# Binder design against a DUF721 domain-containing protein

The target is a DUF721 domain-containing protein from a Candidatus Saccharibacteria bacterium.

Target sequence: MDGIADILSKKNFDTPPEVRAIKDFVHRQYKHDVQVTLQPRSIVIAAHSAALIGTLRLNAPALQKAAQTEKKLIFRIQ

Starting binder sequence: YKELFERFLKDNPGYSKNANKYQKLFNKLADKGESLLTIIFSVALKMEKDIEKASGKEKKELLKFEDKFFDFFQKEMEEENSS

Backbone model:
Amino acid sequence: MDGIADILSKKNFDTPPEVRAIKDFVHRQYKHDVQVTLQPRSIVIAAHSAALIGTLRLNAPALQKAAQTEKKLIFRIQ
Amino acid sequence: YKELFERFLKDNPGYSKNANKYQKLFNKLADKGESLLTIIFSVALKMEKDIEKASGKEKKELLKFEDKFFDFFQKEMEEENSS
């Protein structure tokens, strides 16, 4: 009983909700994965596909709403 | 949505050499009722595949074309609901 709750406390609560929300949104919407890095005043979203990054840039307000964040979104092609 | 891609091509006439295939894909997806963002993503993925296969001048032209493509739609989406 306590083992499951303990795992959830250590793993899921250490993962920033903004990072999870963005990854989930992108995966559901575009069937692609992105790297998301949380910074003090911004969120860096990176992928190898210029097509994905360009499209996400067009949809930035939806990403901010999904993450419930006021942080600036930075899009990077790797 | 078909008129948007035609306007894009009119604004960027120097890229018509490869535009026919992207216009065909754009129009096909618009006829299927896909959302604008889905259409943009799908067309951009096709451009990206062509860029990976291209070299030299063709690659530079395709990179410019992709940049203009996203710039055009950035303006259109920022100006939606303006009359």

Every structure and binding outcome here is a computed prediction, not a measurement.

## Step 1: F70Y

Binder F70, in helix 4, lies against target A51, G54 and L58. With tyrosine in its place, predicted affinity falls sharply. No reliable complex emerges. The swap adds only a hydroxyl, so this largely nonpolar patch may lack either the room or a hydrogen-bond partner for it.

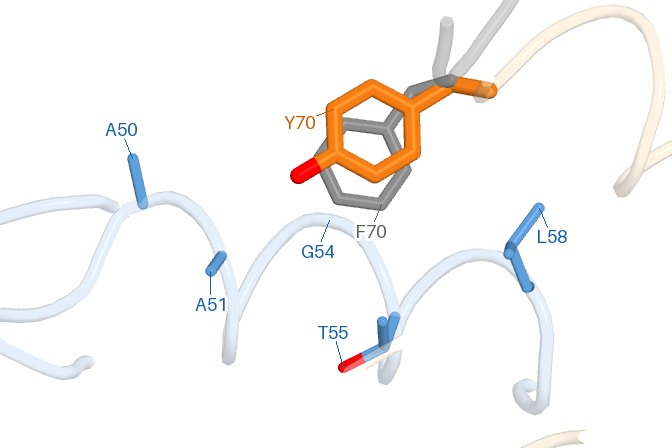
F70Y near target A51, G54, T55 and L58, with the old side chain gray, the new one orange and target residues blue. The close-ups each come from a single predicted structure, whose polar contacts are dashed; the text goes by what most predictions agree on, which may be fewer bonds.

## Step 2: N20D

Binder N20, in helix 2, has no lasting contact with the target. Computed binding is essentially unchanged by aspartate, and the starting design stays. D20 makes no steady contact either, so its charge is probably too distant to matter.

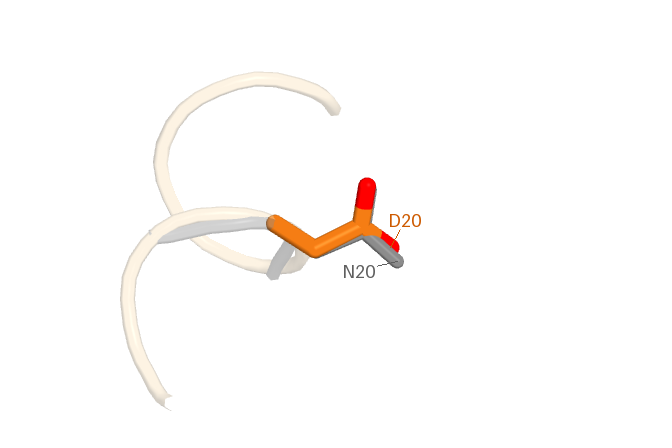
N20D, with no target residue near enough to show.

## Step 3: L37M+L63S+E66Q

Binder L37, in helix 3, rests on target L58 and N59. In helix 4, L63 is off the interface and E66 grazes target A50 and A51.

The variant is a better predicted binder and becomes the best design so far. The swapped positions keep their contacts, while binder E48 gains a hydrogen bond to the target A51 backbone and binder F70 reaches target T55. Flexible methionine may let the helices settle more snugly, but no swap can be credited alone.

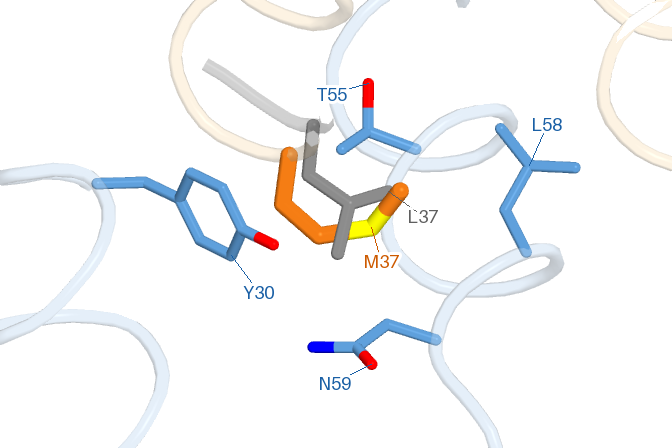
L37M beside target Y30, T55, L58 and N59.

## Step 4: F41I+L45S+E48A+M77S

Binder F41 sits among target Y30, H32, A51, L52 and T55. Binder L45 touches target A51, E48 hydrogen-bonds to target S49 and the A50 and A51 backbone, and M77 skims target L58.

Computed binding goes down steeply, and the binder has no dependable placement. Shrinking the hydrophobic side chains while deleting the carboxylate probably strips away packing and polar anchoring together.

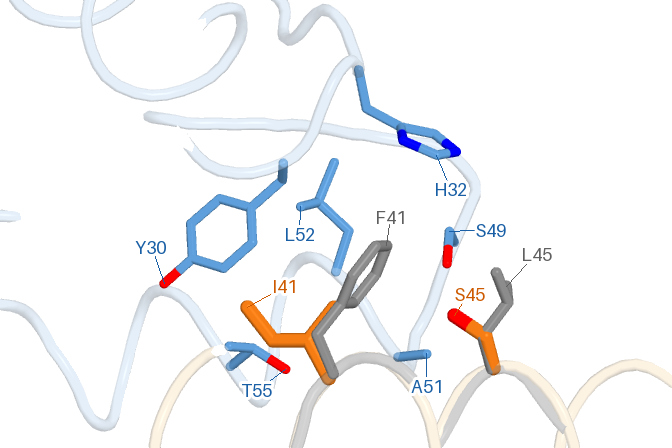
F41I+L45S overlaid on the earlier design's pose, near target Y30, H32, A51 and L52.

## Step 5: M37L+A44V+Q74V

Binder M37 contacts target L58 and N59, A44 faces target A51, and Q74 leans on target L58. This combination is a much poorer predicted binder, with an uncertain docking position. Leucine 37 was workable in the starting design, so suspicion falls mainly on the valines, whose branched side chains suit helices poorly and could crowd the interface.

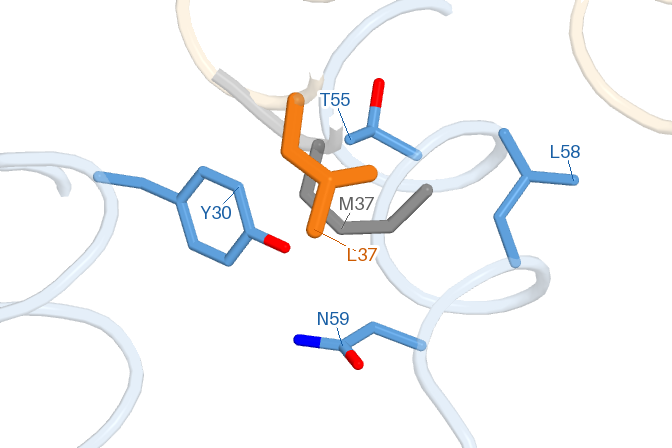
M37L near target Y30, T55, L58 and N59.

## Step 6: E61L

Binder E61 lies in helix 4, clear of the target. Predicted affinity holds about level with leucine, and the swap is not kept. L61 also stays off the interface, so its hydrophobic surface presumably has nothing on the target to cover.

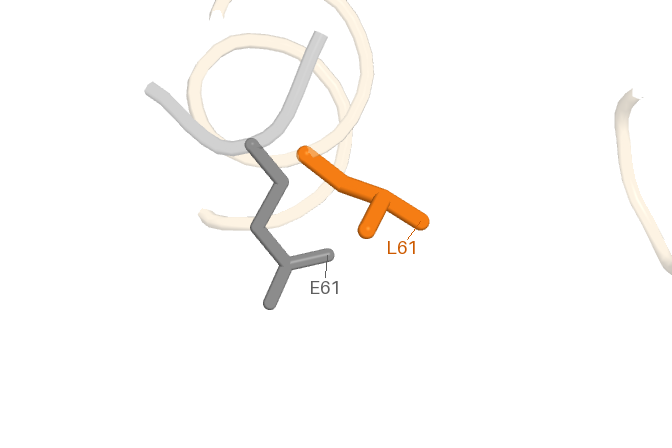
E61L, with no target residue within drawing range.

## Step 7: M37N+F41W+A44Y+F73V

Binder M37 and F73 both meet target L58, with M37 also on target N59. Binder F41 spans the target patch around Y30 and L52, and A44 abuts target A51.

Predicted affinity falls a long way, and no convincing complex forms. Larger rings at 41 and 44 may hold the helices apart, while the shorter residues at 37 and 73 would offer target L58 less cover.

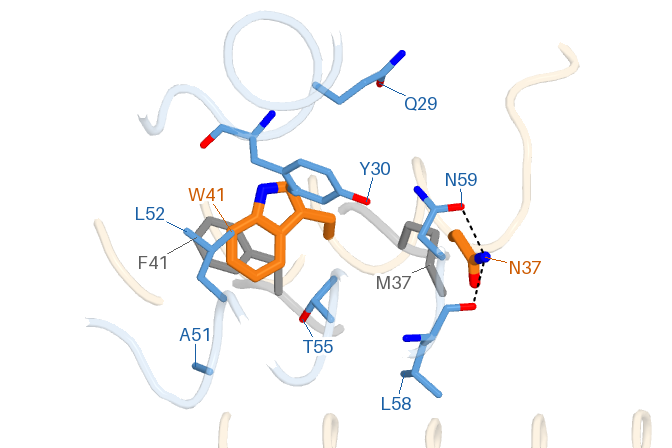
F41W+M37N among target Y30, A51, L52, T55, L58 and N59.

## Step 8: T38I+L45F+E48F+F70L

Binder T38 brushes target Q29, L45 meets target A51, and E48 hydrogen-bonds along target S49 to A51. Binder F70 covers target A51, G54, T55 and L58.

The result is a far poorer predicted binder whose position is unresolved. Phenylalanine cannot reproduce the glutamate's hydrogen bonds, which is one plausible cause, though altered packing at the other positions could matter too.

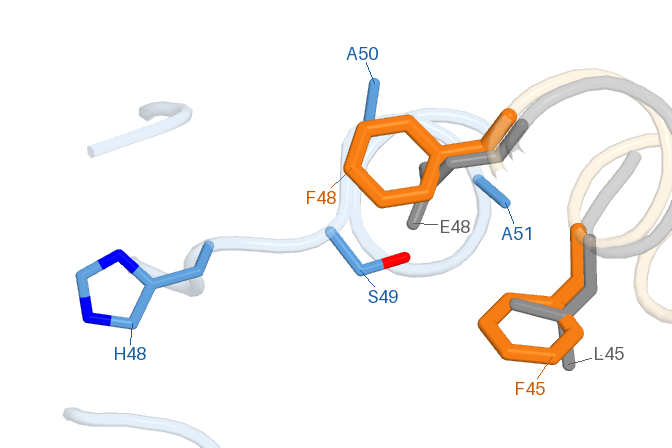
E48F+L45F superimposed on the earlier design's pose, beside target H48, S49, A50 and A51.

## Step 9: S35V+M37K+F73M

Binder S35, in a loop, lightly touches target Q29. Binder M37 lies on target L58 and N59, and F73 on target L58.

Computed binding goes down. K37 contacts and hydrogen-bonds to target N59 but leaves L58, and neither V35 nor M73 holds a steady contact. An exposed hydrogen bond competes with water, and this one apparently fails to repay the lost hydrophobic packing.

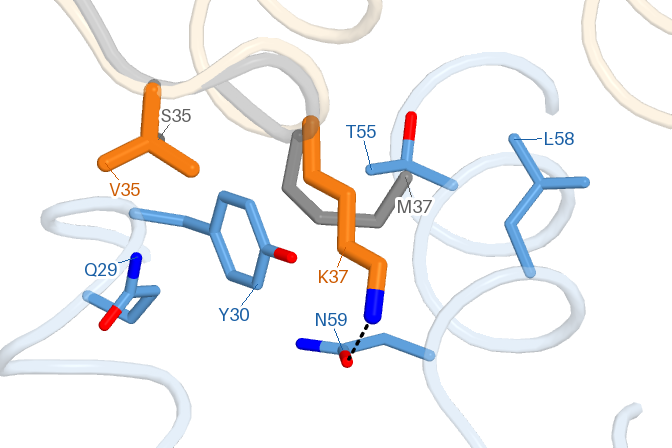
M37K+S35V near target Q29, Y30, L58 and N59.

## Step 10: L45I+E48N+F73Y+M77Q

Binder L45 rests on target A51, and E48 bonds to target S49 and the adjoining backbone. Target L58 is met by binder F73 and, faintly, M77.

Predicted affinity falls heavily, leaving no trustworthy contacts to inspect. Asparagine is shorter than glutamate and neutral, so it may miss those hydrogen bonds. Added polarity at 73 and 77 may also suit the target's leucine poorly.

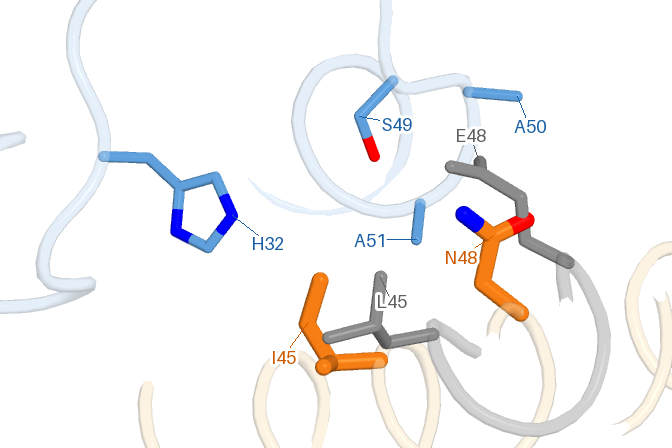
E48N+L45I beside target H32, S49, A50 and A51.

## Step 11: N18F+F41P+E79K

Of these binder residues, only F41 steadily engages the target, at Y30, H32, A51, L52 and T55. The swaps yield a much poorer predicted binder with no settled binding mode. Proline is the likeliest cause, since it removes the aromatic ring and a backbone hydrogen-bond donor within helix 3, but it is not tested alone.

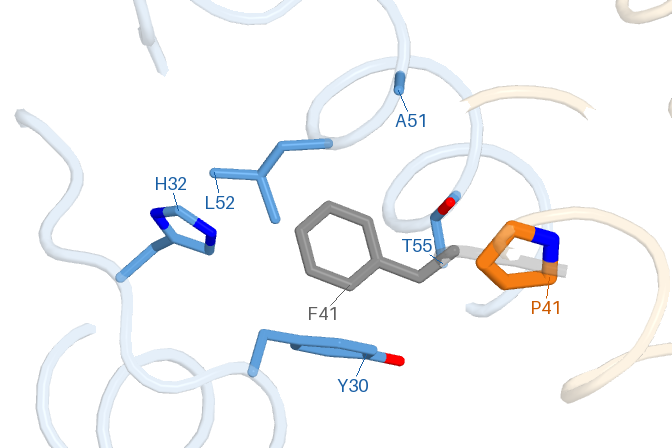
F41P facing target Y30, H32, A51, L52 and T55.

## Step 12: I40M+F41M+F73I

Binder I40 and F73 press on target L58, while F41 nestles by target Y30, H32 and their neighbors. Computed binding goes far down, and the complex cannot be modelled with confidence. All the replacements are hydrophobic, which suggests that this surface needs particular shapes as well as nonpolar character.

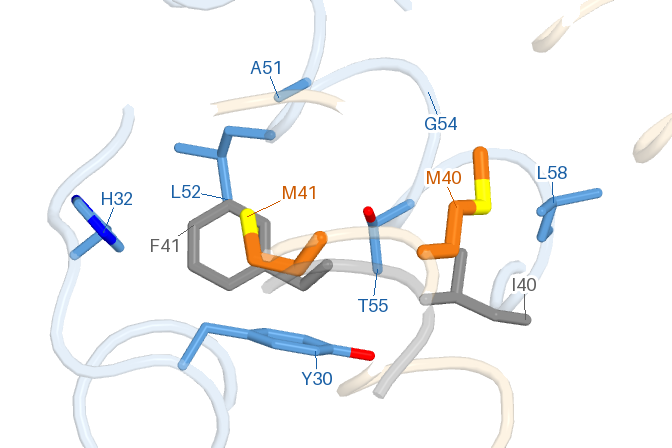
F41M+I40M near target Y30, H32, L52, T55 and L58.

## Step 13: T38V

Binder T38, in helix 3, just reaches target Q29. With valine, predicted affinity rises, making this the best design so far.

V38 grazes target Q29 and Y30, while binder F70 loses its contact with target T55. Valine trades threonine's hydroxyl for a methyl at nearly the same size, which may better suit the nearby tyrosine ring. Such light contacts explain the gain only partly.

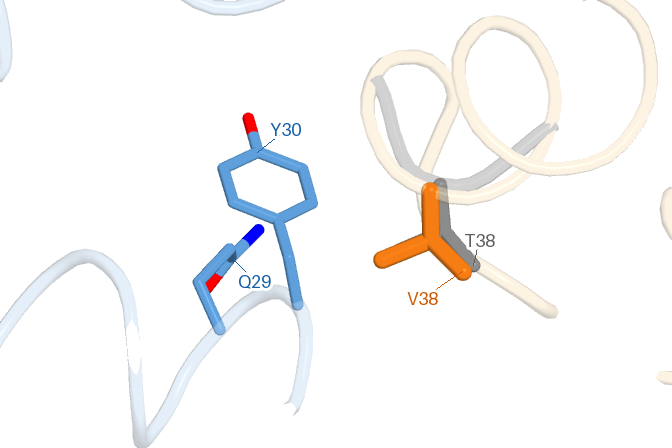
T38V beside target Q29 and Y30.

## Step 14: Y15F+F41A+A44G+Q74E

Binder Y15 is in a loop off the interface. F41 covers the target patch around Y30 and L52, A44 touches target A51, and Q74 meets target L58.

Predicted affinity falls markedly, and no clear bound arrangement remains. Alanine likely leaves a gap where the ring was, glycine may loosen helix 3, and glutamate would put a charge beside the target's leucine.

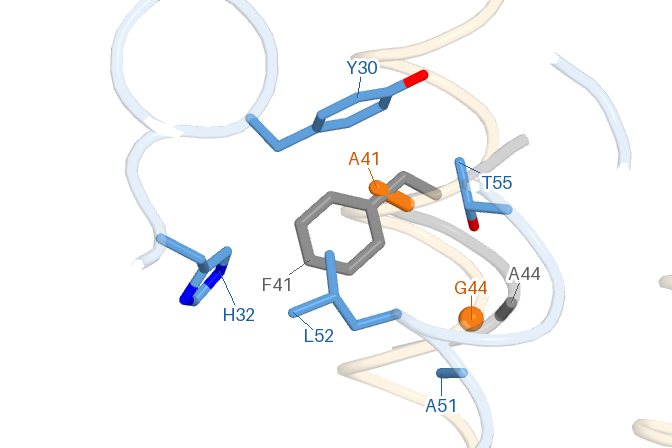
F41A+A44G opposite target Y30, H32, A51, L52 and T55.

## Step 15: N18F+A30V+V43T+S82N

Binder N18 and A30 are in helix 2, V43 in helix 3 and S82 in helix 4. None consistently touches the target.

Computed binding goes up, and all four swaps enter the best design so far. The new residues make no steady target contacts either, so direct contact does not explain the gain. An effect on how the binder's own helices sit is possible.

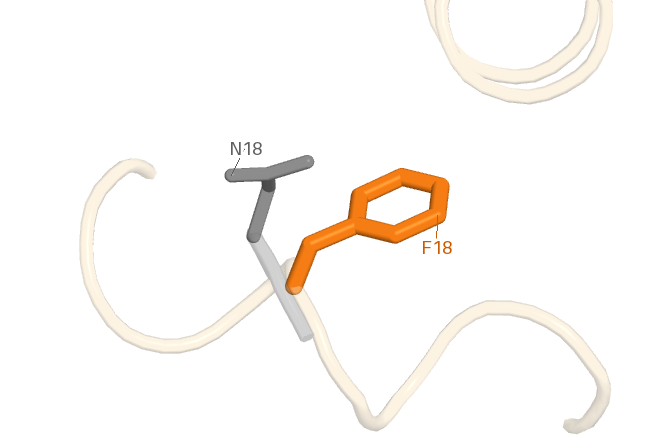
N18F, with no target residue close enough to appear.

## Step 16: A44V+E48D+F70Y

Binder A44 meets target A51, and E48 hydrogen-bonds to target S49 and the A50 and A51 backbone. Binder F70 lies over target A51, G54, L58 and, once again, T55.

This is a far poorer predicted binder. V44 still touches target A51, but D48 retains only the bond to that residue's backbone, probably because aspartate is too short. Y70 touches only target G54, and binder F73 loses target L58. F70Y was damaging alone in step 1, so it could account for much of the drop.

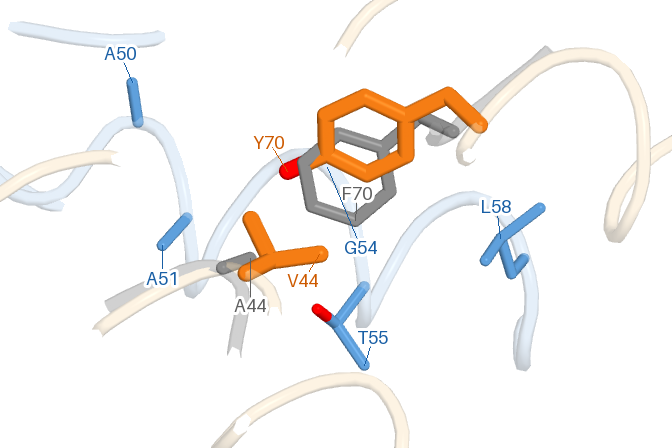
F70Y+A44V near target A50, A51, G54, T55 and L58.

## Step 17: F70H

Histidine replaces the binder ring that covers target A51, G54, T55 and L58. Predicted affinity falls. H70 keeps target A51 and G54 and hydrogen-bonds to T55, but both it and binder M37 lose target L58. As in step 9, a new polar bond seems a poor exchange for burying that leucine.

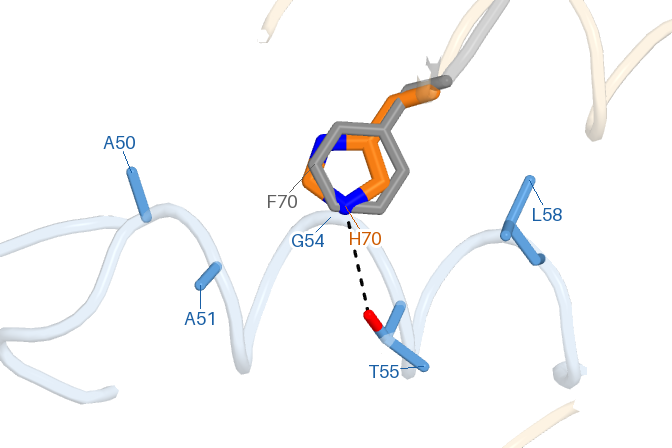
F70H against target A51, G54, T55 and L58.

## Step 18: A19H+Q23R+K46Q

Binder A19 and Q23, in helix 2, and K46, in helix 3, lack persistent target contacts. Computed binding stays about the same, and the swaps are not carried forward. Their replacements also remain off the interface, which probably explains the tolerance.

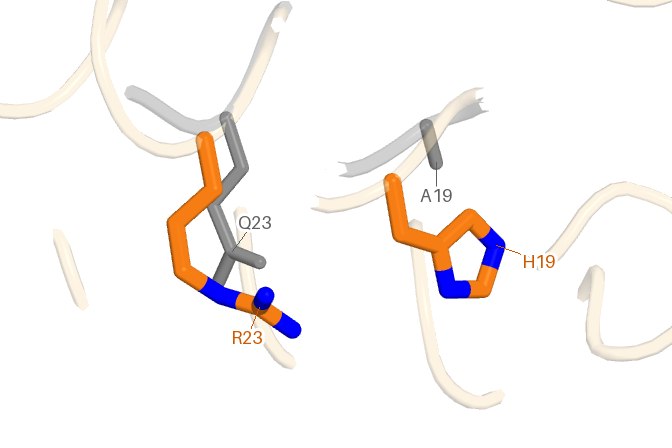
A19H+Q23R, with no target residue near enough to draw.

## Step 19: L45Y+E48W+F70D+N81H

Binder L45 touches target A51, E48 bonds along target S49 to A51, and F70 covers the target helix from A51 to L58. Binder N81 has no regular partner on the target.

Computed binding goes down drastically, with no credible docked structure. Tryptophan cannot stand in for a carboxylate, and aspartate would bring charge onto a mostly nonpolar patch. Either could explain the loss.

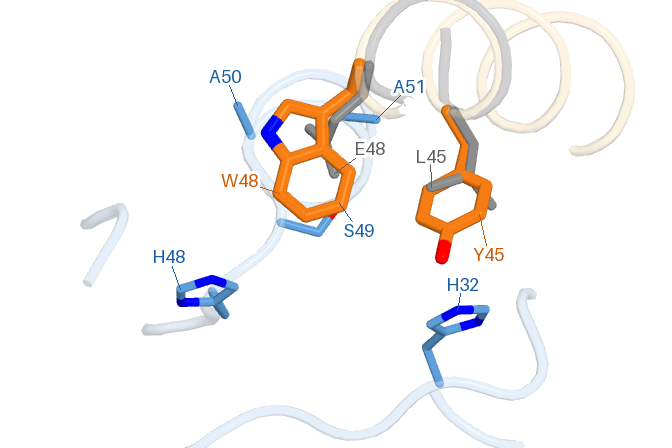
E48W+L45Y placed on the earlier design's pose, near target H32, H48, S49, A50 and A51.

## The resulting design

The best design overall comes from step 15 and carries N18F+A30V+L37M+T38V+V43T+L63S+E66Q+S82N. It is a far better predicted binder than the start, and its interface is modelled with confidence.

Final binder sequence: YKELFERFLKDNPGYSKFANKYQKLFNKLVDKGESLMVIIFSTALKMEKDIEKASGKEKKELSKFQDKFFDFFQKEMEEENNS

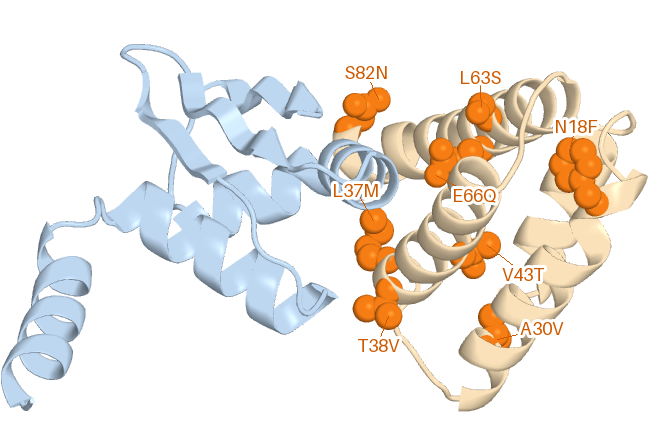
The whole final complex, with the target pale blue, the binder pale orange and side chains that differ from the start as orange spheres.

## What this target wants from a binder

The predictions favor a closely fitted hydrophobic face on binder helices 3 and 4, with a polar anchor at its edge. Phenylalanine at 41 fits among target Y30, H32, A51, L52 and T55, and phenylalanine at 70 covers target A51, G54, T55 and L58. Glutamate at 48 has the reach to hydrogen-bond with target S49 and the A50 and A51 backbone. That is the start of a helix, where free amide groups generally welcome a negative charge.

Around target A51, the favored binder residues are a small alanine at 44 and leucine at 45. Target L58 is best enclosed by binder M37, I40, F70, F73 and Q74, with M37 also reaching target Y30 and N59. At the rim, valine is preferred to threonine at binder position 38. Among these positions, only 38 and 70 are tested by single swaps, so the other preferences are inferred from combinations.

The predictions argue against polar rings at 70, replacing F41, shortening or removing the E48 carboxylate, and trading cover of target L58 for a hydrogen bond. They favor keeping the central contacts intact while making modest changes at the rim and elsewhere in the binder.